# Side-chain swaps in a nanobody against holo-[acyl-carrier-protein] synthase

The target is holo-[acyl-carrier-protein] synthase from Blochmanniella pennsylvanica.

Target sequence: MIHGIGIDIVDIRKIKKIITHSGDKLATRILSKSEWKIYKNKKHPVHFLAKRFAAKEAVSKAFGTGINQGVTFNQIEIFNDKLGKPMLHLFSCTALLANKLSLKKMHITLSDTNSYACAFVILER

Starting nanobody, numbered sequentially along the chain: QLQLVESGGGLVQAGGSMRLSCAASRNIDYDEVGWHRQAPGKQRELVAKIRLEDTEYADSVKGRFTISRDNTKNTVYLQMNSLKVEDTAVYYCAATQPNEFPTYWGQGTQVTVSS

Here is the predicted structure of the unmutated complex.
């Protein structure tokens, strides 16, 4: 049974501006520890951060509670398997919220162009 | 269905060492895998967990226990050093698949630490 769906589209140029003006402050707030390590070593860190931001916004929308209802972006991690398939892991209070909502499965897909990153999330109960 | 089989438990003297193994019936490279324990009359508690390269330990075992993984054998280990009588419990292996929330449990293995 579908608990919720979320989609988000991020303008990569906005992310580039944030990094140019504020350095890595956004990244430190939204990335997990593992994602931070990847971000710091990426050839294209702006696209990486934009995709992660879009993904975490989509997760938040799929919860249907918004960010200030126990969903915290650095408690959401996106990683890839050997074939490049995106996967989700939740930590801490965000994981507890998922358990309270009796969530069973998460689905995620990502796409981007030179200008935009998009993420789509389905949460099953 | 994921099946988890614990082994390596038994009787050990205080101050001694023991290694527990948790063999999985499928690839667990991306799973979150942990060891929990339950002493008689007590609630089950997390001892250690591993996901990718990240590890976490209960305060009561930090510096004494080490969780590790051999992905070629689909096996997670708990190395227990400097064992204490209060470490006596049934130890359970638990795993959660990526993108999923249900936890799979093994049947448990008894660890008894004698003084």
């Amino acid at each position: 049974m579908i608990h919720g769906i979320g989609i988000d589209i991020v303008d990569i140029r906005k992310i580039k501006k944030i990094i140019t003006h504020s350095g890595d402050k956004l990244a430190t707030r939204i990335l997990s520890k593992s994602e931070w390590k990847i971000y710091k070593n990426k050839k294209h860190p702006v696209h990486f951060l934009a995709k992660r931001f879009a993904a975490k916004e989509a997760v938040s929308k799929a919860f249907g509670t918004g960010i200030n209802q126990g969903v915290t972006f650095n408690q959401i991690e996106i990683f890839n398997d050997k074939l490049g398939k995106p996967m989700l892991h939740l930590f801490s209070c965000t994981a507890l919220l998922a358990n309270k909502l009796s969530l069973k499965k998460m689905h995620i897909t990502l796409s981007d162009t030179n200008s935009y990153a998009c993420a789509f999330v389905i949460l099953e109960r | 269905q994921l099946q988890l089989v614990e082994s390596g438990g038994g009787l050990v003297q205080a101050g001694g060492s023991m290694r527990l193994s948790c063999a999985a019936s499928r690839n667990i490279d991306y799973d979150e895998v942990g060891w929990h324990r339950q002493a008689p009359g007590k609630q089950r508690e997390l001892v250690a967990k591993i996901r990718l390269e990240d590890t976490e330990y209960a305060d009561s075992v930090k510096g004494r226990f080490t969780i590790s993984r051999d992905n070629t054998k689909n096996t997670v280990y708990l190395q227990m050093n400097s064992l204490k009588v209060e470490d006596t419990a049934v130890y359970y292996c638990a795993a959660t698949q990526p993108n999923e929330f249900p936890t799979y449990w093994g049947q448990g293995t008894q660890v008894t630490v004698s003084s």

All structures and binding effects described here are computed rather than measured.

## Mutant 1: F101V

Predicted affinity for the F101V mutant goes up. In the binder's CDR3 loop, Phe101 rests against target Leu90, Ala98, Leu103, Lys104 and Met106, and its backbone hydrogen-bonds to that of Lys104. Valine keeps this arrangement except that it touches target Asn99 instead of Leu90. A compact, branched hydrophobe may fit here more easily than a ring.

Elsewhere, binder Asp54 gains a salt bridge to target Lys37 and binder Pro98 meets target Phe79, while binder Glu100 stops packing against target Lys105. This mutant becomes the running best.

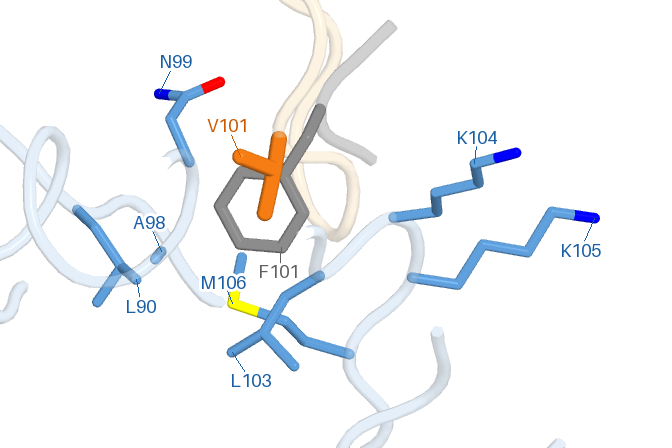
F101V near target Ala98, Leu103, Lys104 and Met106, with the old side chain gray, the new one orange and target residues blue. Dashes in these pictures mark polar contacts in a single prediction; the text goes by what most predictions agree on, which may be fewer bonds.

## Mutant 2: L52V

After L52V, the modelled complex stays about as strong as before. Leu52, in the binder's CDR2, only grazes target Phe79, and the shorter valine makes no lasting contact, so there seems little to lose. Nearby contacts shuffle, with binder Glu32 shifting its packing from target His89 to Phe91. The swap is not kept.

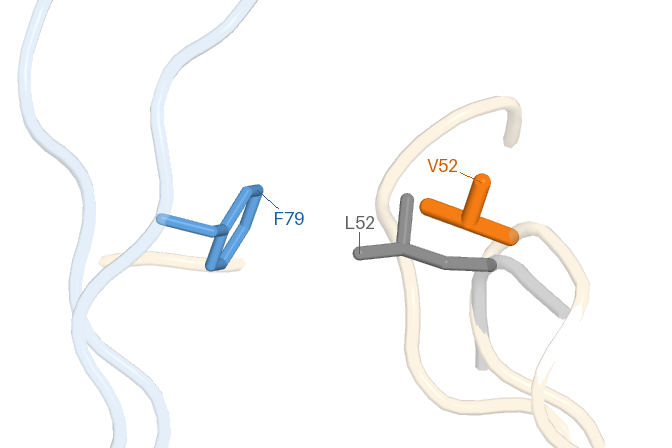
L52V beside target Phe79.

## Mutant 3: Y30W

Set against the running best, the Y30W mutant is predicted to be the inferior binder. Tyr30 in CDR1 lies against target Phe79 and Asp81 and hydrogen-bonds to the backbone of target Lys82. Tryptophan keeps the packing and adds target Asn80, but loses that bond. Extra ring surface apparently cannot make up for the tyrosine hydroxyl.

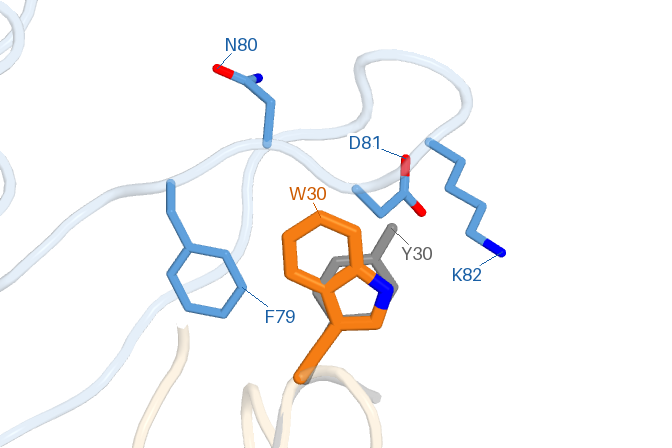
Y30W with target Phe79, Asn80, Asp81 and Lys82.

## Mutant 4: N99V

With N99V in place, the target is expected to be engaged far worse than by the running best. Binder Asn99, in CDR3, leans on target Met87, pairs its backbone with those of target Leu88 and Met106, and hydrogen-bonds through its side chain to the Leu88 backbone. The mutant cannot be placed reliably on the target, leaving no contacts to compare. Valine's lack of a hydrogen-bonding side chain is one plausible cause.

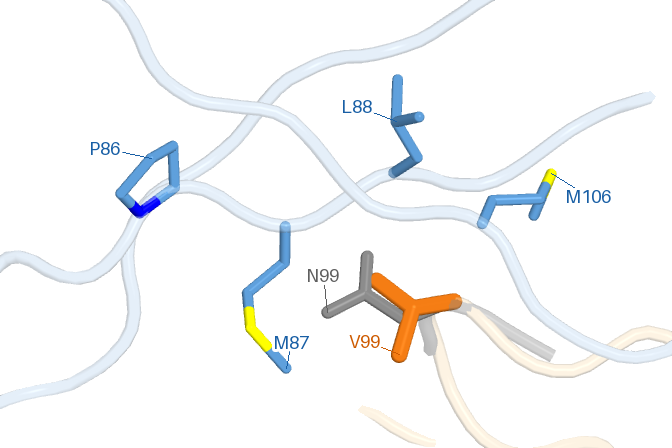
The N99V site with target Met87, Leu88 and Met106.

## Mutant 5: D54F and N99D

Against the running best, D54F with N99D likely loses on predicted binding. The nanobody also docks differently. Its CDR2 residue 54 gives up a hydrogen bond to target Ser34 and the salt bridge to Lys37, and as phenylalanine settles among target Ile15, Ile18, Leu26 and Phe53. Binder Asp99 abandons the backbone pairing and touches target Lys61. Since the swaps come together and the pose changes, neither can be blamed alone.

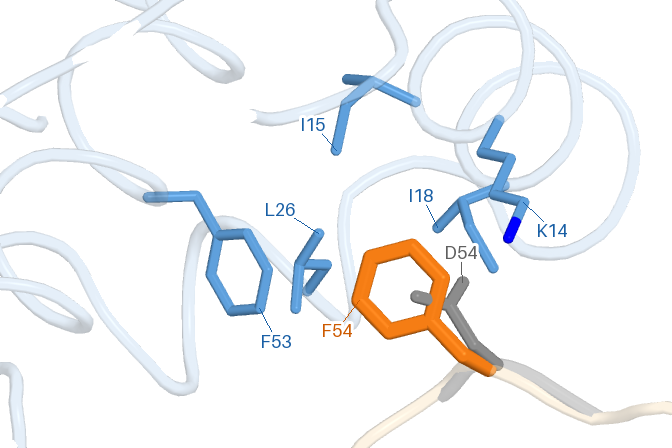
D54F near target Ile15, Ile18, Leu26 and Phe53, with the old binder laid onto the new pose.

## Mutant 6: N99Y

Predicted affinity for N99Y is severely compromised. As with valine, no trustworthy complex emerges to replace the one in which binder Asn99 holds target Met87, Leu88 and Met106. Tyrosine can donate a hydrogen bond, but its hydroxyl sits at the end of a bulky ring, probably too far out to stand in for the amide.

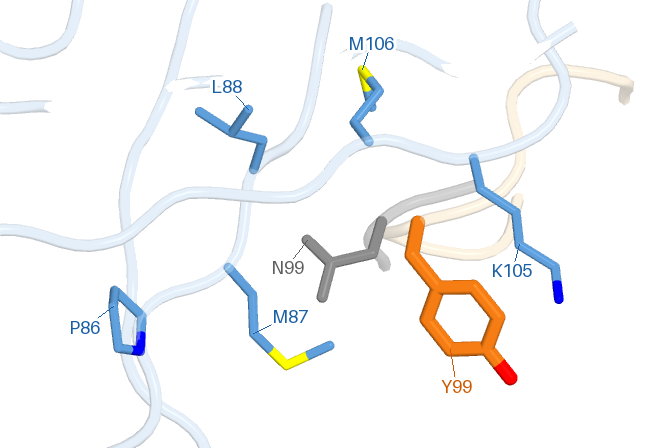
The N99Y site with target Met87, Leu88, Lys105 and Met106.

## Mutant 7: E32W

Predicted affinity for the E32W mutant rises. Glu32 in CDR1 touches and hydrogen-bonds to target His89. Tryptophan spreads across target His89 and Phe91 and hydrogen-bonds to target Glu77. The indole plausibly suits this patch by offering a broad face to the rings and a donor to the acid, which glutamate would tend to repel.

Binder Arg51 also trades packing on target His89 for a hydrogen bond to it and meets target Phe79, and binder Thr96 gains a backbone hydrogen bond to His89. The running best now carries F101V and E32W.

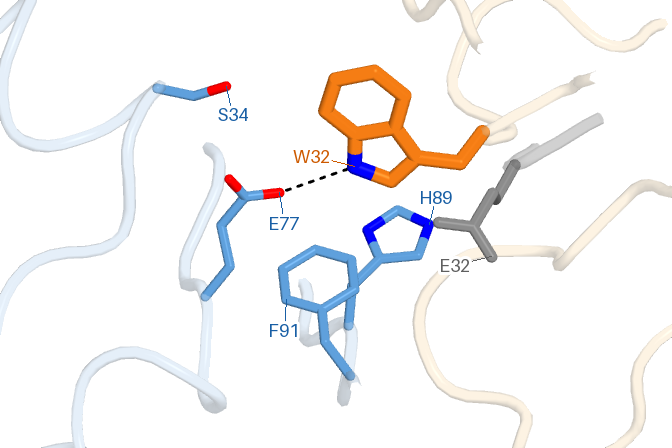
E32W with target Ser34, Glu77, His89 and Phe91.

## Mutant 8: D31N

Following D31N, the computed complex holds about as well as before. Asp31 in CDR1 merely brushes target His89, and asparagine has no stable partner. Neither removing the charge nor losing binder Thr96's bond to His89 seems to matter much. Asp31 stays.

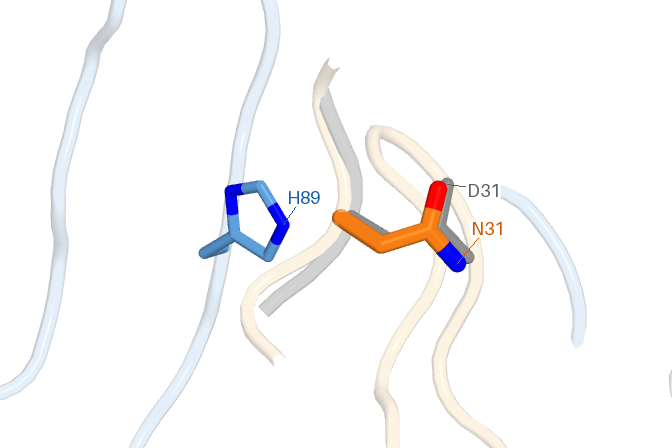
D31N beside target His89.

## Mutant 9: Y30R

Compared with the running best, the Y30R mutant shows inferior predicted binding. Binder Tyr30 now covers target Phe79, Asp81 and Met87 while bonding to the Lys82 backbone. Arginine only skims this surface and loses the bond, although binder Asn99 gains contact with target Met106. A flexible cation seems a poor substitute for the ring, even with an acid nearby.

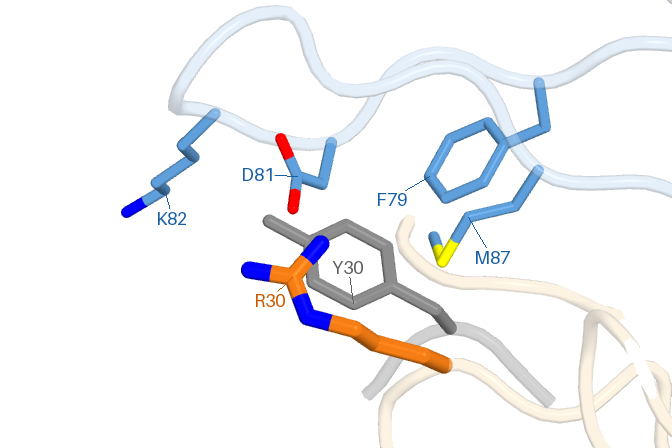
Y30R with target Phe79, Asp81, Lys82 and Met87.

## Mutant 10: W32Y

With W32Y in place, the nanobody is predicted to engage the target worse than the running best does. Like tryptophan, binder Tyr32 contacts target His89 and Phe91 and bonds to Glu77. It even adds packing on Glu77 and a hydrogen bond to target Ser34. These contacts do not explain the drop, though binder Arg51's lost hydrogen bond to His89 may contribute.

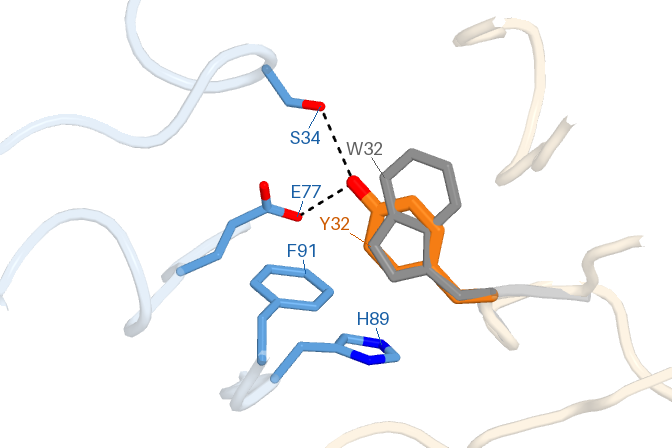
W32Y among target Ser34, Glu77, His89 and Phe91.

## Mutant 11: N99E

Against the running best, N99E likely loses heavily on computed binding. Binder Glu99 retains the contact with target Met87 and the backbone pairing with Leu88 and Met106, and forms a salt bridge to target Lys85. However, the side-chain bond to the Leu88 backbone disappears, and binder Pro102 leaves target Lys104. A carboxylate cannot donate a hydrogen bond as an amide does, and the salt bridge appears not to compensate.

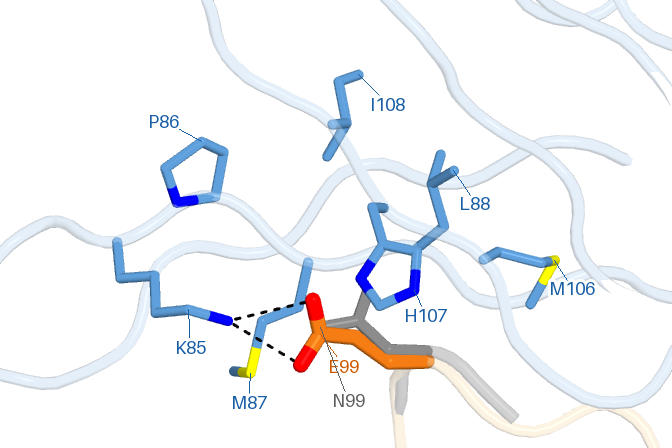
N99E with target Lys85, Met87, Leu88 and Met106.

## Mutant 12: E56L

Predicted affinity for E56L is essentially unaltered. Glu56 in CDR2 hardly reaches target Lys33, whereas leucine lies against it. Meanwhile, binder Pro102 loses contact with target Lys104. Packing against a flexible lysine may simply be worth little, and the swap is not carried forward.

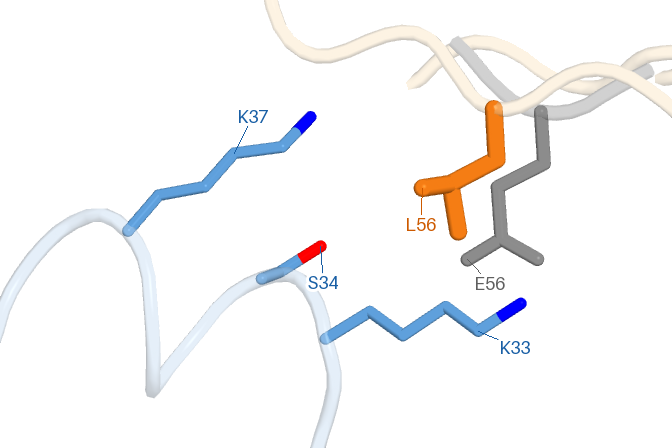
E56L near target Lys33, Ser34 and Lys37.

## Mutant 13: Y30E

Predicted affinity for the Y30E mutant goes down. The tyrosine's packing and its bond to the target Lys82 backbone give way to glancing contacts with target Asp81 and Lys82. Binder Trp32 also loses target Phe91, and binder Arg51 loses both its salt bridge to target Glu77 and its bond to His89. Removing the ring is a likely cause, perhaps aggravated by repulsion from Asp81.

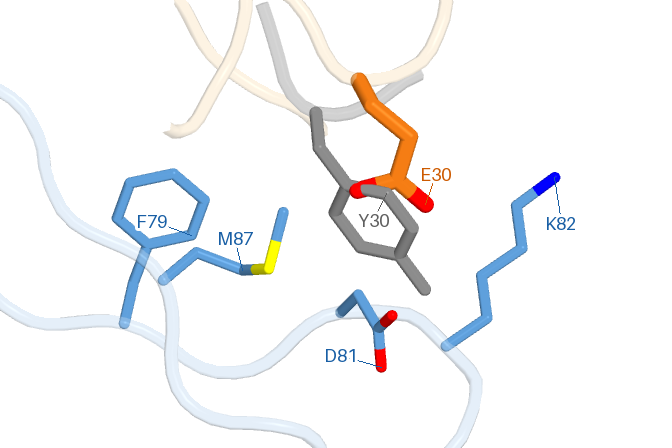
Y30E beside target Phe79, Asp81, Lys82 and Met87.

## Mutant 14: V101S

Owing to V101S, the modelled complex weakens. Binder Ser101 keeps the backbone pairing with target Lys104 and adds a hydrogen bond to the backbone of target Leu103. Its packing, however, shrinks to Leu103, whereas valine also covers target Ala98, Asn99, Lys104 and Met106. Binder Pro102 slips off Lys104 too. Taken with phenylalanine, this suggests a site suited to a nonpolar side chain of modest size.

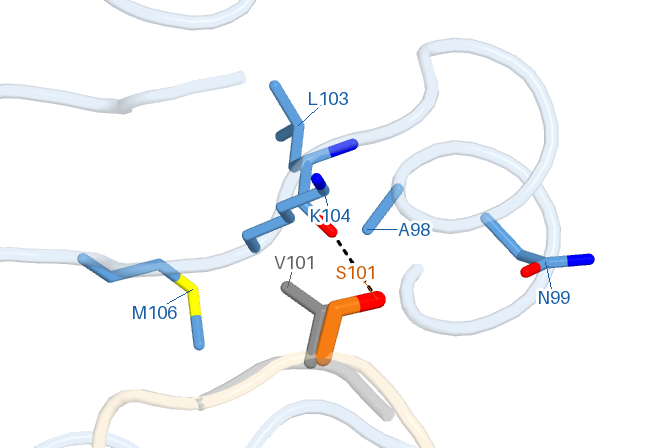
V101S with target Ala98, Asn99, Leu103, Lys104 and Met106.

## Mutant 15: Q97T

Set beside the running best, the Q97T mutant is nearly indistinguishable in predicted binding. Either residue at this CDR3 position only grazes target His89. That histidine loses hydrogen bonds with binder Arg51 and Thr96 but gains a backbone hydrogen bond with binder Tyr30, and binder Asn99 meets target Met106. These shifts may roughly cancel, and Gln97 stays.

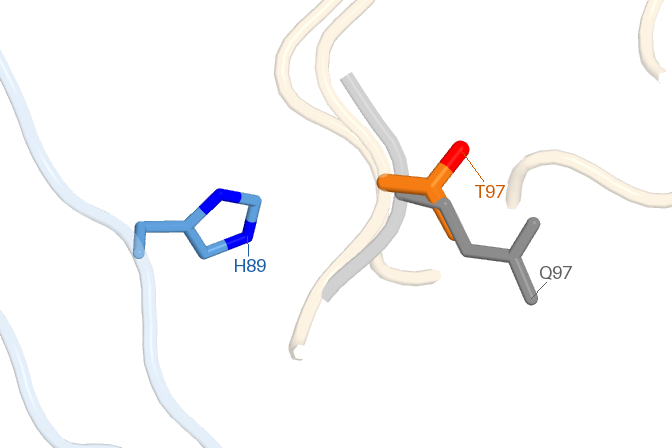
Q97T next to target His89.

## Mutant 16: K49V

With K49V in place, predicted engagement of the target is poorer than with the running best. Lys49 in CDR2 makes only marginal contact with target Phe91, and valine makes none that persists. The cost may be indirect, since binder Trp32 loses its hydrogen bond to target Glu77, and binder Arg51 and Thr96 lose theirs to target His89. The lysine perhaps helps position these residues.

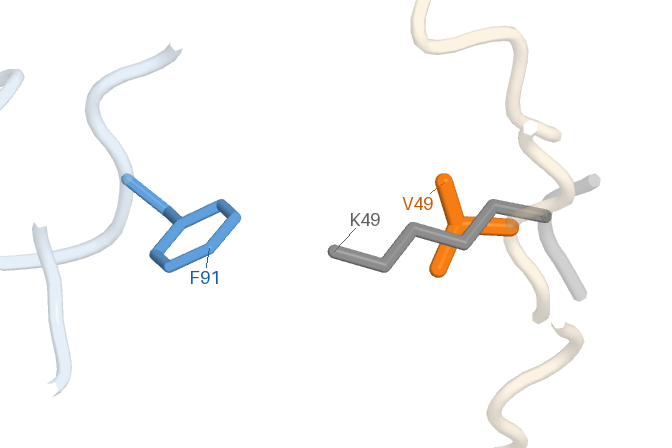
K49V beside target Phe91.

## Mutant 17: L52G and D54F

Against the running best, L52G with D54F likely wins on predicted binding. Glycine gives up binder Leu52's contact with target Phe79. Binder Phe54 replaces the aspartate's hydrogen bond and salt bridge with packing along target Ser34, Lys37 and Ile38. Target His89 again exchanges its bonds with binder Arg51 and Thr96 for a backbone bond with Tyr30.

The ring may suit the nonpolar parts of this target helix, and glycine may let CDR2 adjust, but neither swap is tested alone. Here, with binder Asn99 intact, Phe54 stays at the original site, which hints that N99D contributes to the altered docking of mutant 5. Both L52G and D54F join the running best.

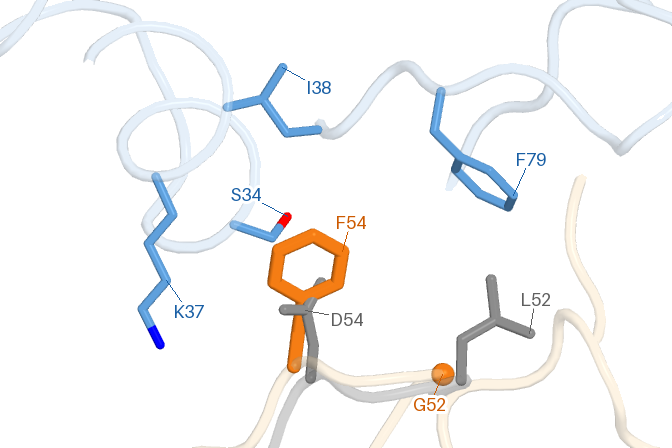
L52G and D54F with target Ser34, Lys37, Ile38 and Phe79.

## Mutant 18: N99W

Computed affinity for N99W is badly compromised. Binder Trp99 preserves the backbone pairing, lies against target Lys85, Met87 and Met106, and hydrogen-bonds to the backbone of target Pro86. As with glutamate, though, the side-chain bond to target Leu88 is gone and binder Pro102 leaves target Lys104. The geometry of the small amide seems to matter more than added surface.

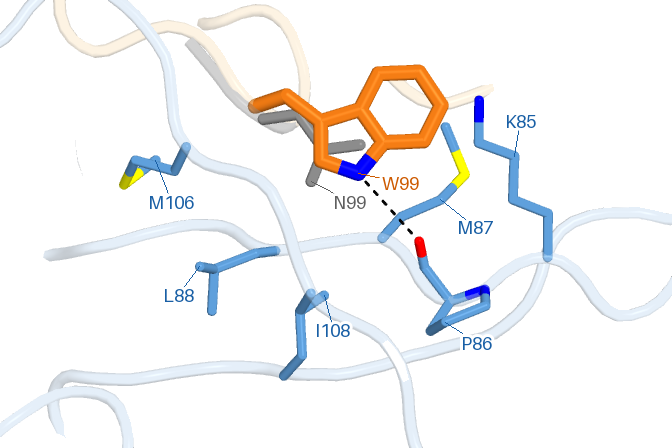
N99W among target Lys85, Pro86, Met87, Leu88 and Met106.

## Mutant 19: P98Q and E100Q

Predicted affinity for the mutant combining P98Q and E100Q falls. In CDR3, Pro98 sits against target Phe79, Met87 and His89, while glutamine keeps only Met87. Binder residue 100 remains at the fringe, near target Lys104 and Met106, but loses its charge and its faint contact with Lys105. Binder Arg51 gains a hydrogen bond to target Ser34. Losing proline's packing and rigidity could explain the fall, as could removing an acid near lysines, and this mutant cannot separate the two.

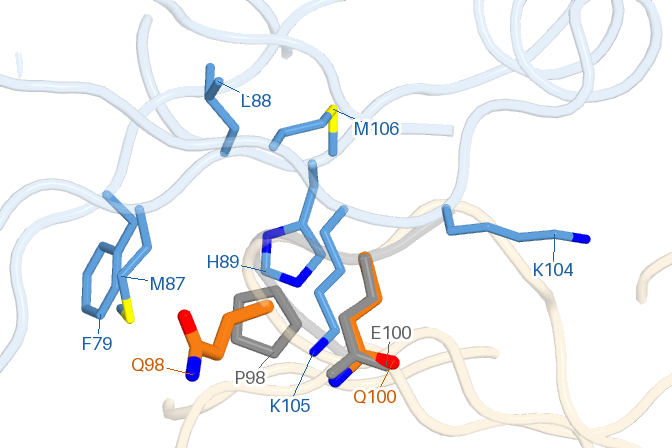
P98Q and E100Q with target Phe79, Met87, His89, Lys104, Lys105 and Met106.

## The final design

The best design overall is mutant 17, carrying E32W, L52G, D54F and F101V. It is predicted to bind far better than the starting nanobody, and its interface is modelled with confidence.

Final sequence: QLQLVESGGGLVQAGGSMRLSCAASRNIDYDWVGWHRQAPGKQRELVAKIRGEFTEYADSVKGRFTISRDNTKNTVYLQMNSLKVEDTAVYYCAATQPNEVPTYWGQGTQVTVSS

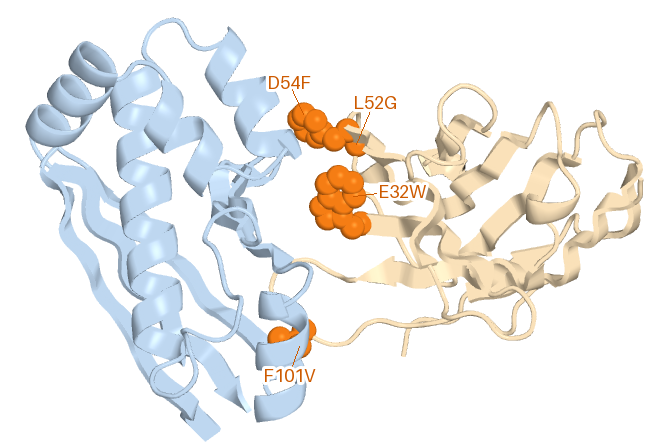
The whole final complex, with the target pale blue, the binder pale orange and the side chains that differ from the start as orange spheres.

## What this target wants from a binder

The predictions favor a CDR3 that pairs its backbone with the target's strands at Leu88, Lys104 and Met106. Binder Asn99 is the most sensitive position tested, probably because its short amide also bonds to the Leu88 backbone. Valine, tyrosine, glutamate and tryptophan all carry large predicted penalties there. Binder position 101 does better with compact, hydrophobic valine than with phenylalanine or serine, and Pro98 and Glu100 are preferred to a pair of glutamines.

In CDR1, the predictions favor specific aromatics. Tyr30 combines packing on target Phe79 and Asp81 with a bond to the Lys82 backbone, which tryptophan, arginine and glutamate all lose. Trp32 covers target His89 and Phe91 while bonding to Glu77, and outperforms both glutamate and tyrosine.

In CDR2, they favor Phe54 against the target helix at Ser34, Lys37 and Ile38, in combination with binder Gly52. Binder Arg51, never itself swapped, supplies a salt bridge to target Glu77, and binder Lys49 is worth keeping despite its slight direct contact. The swaps tried at binder positions 31, 56 and 97 make little predicted difference.

Above all, the predictions argue against giving up the binder's side-chain hydrogen bonds to the target backbone at positions 30 and 99 in exchange for more bulk or a new charge.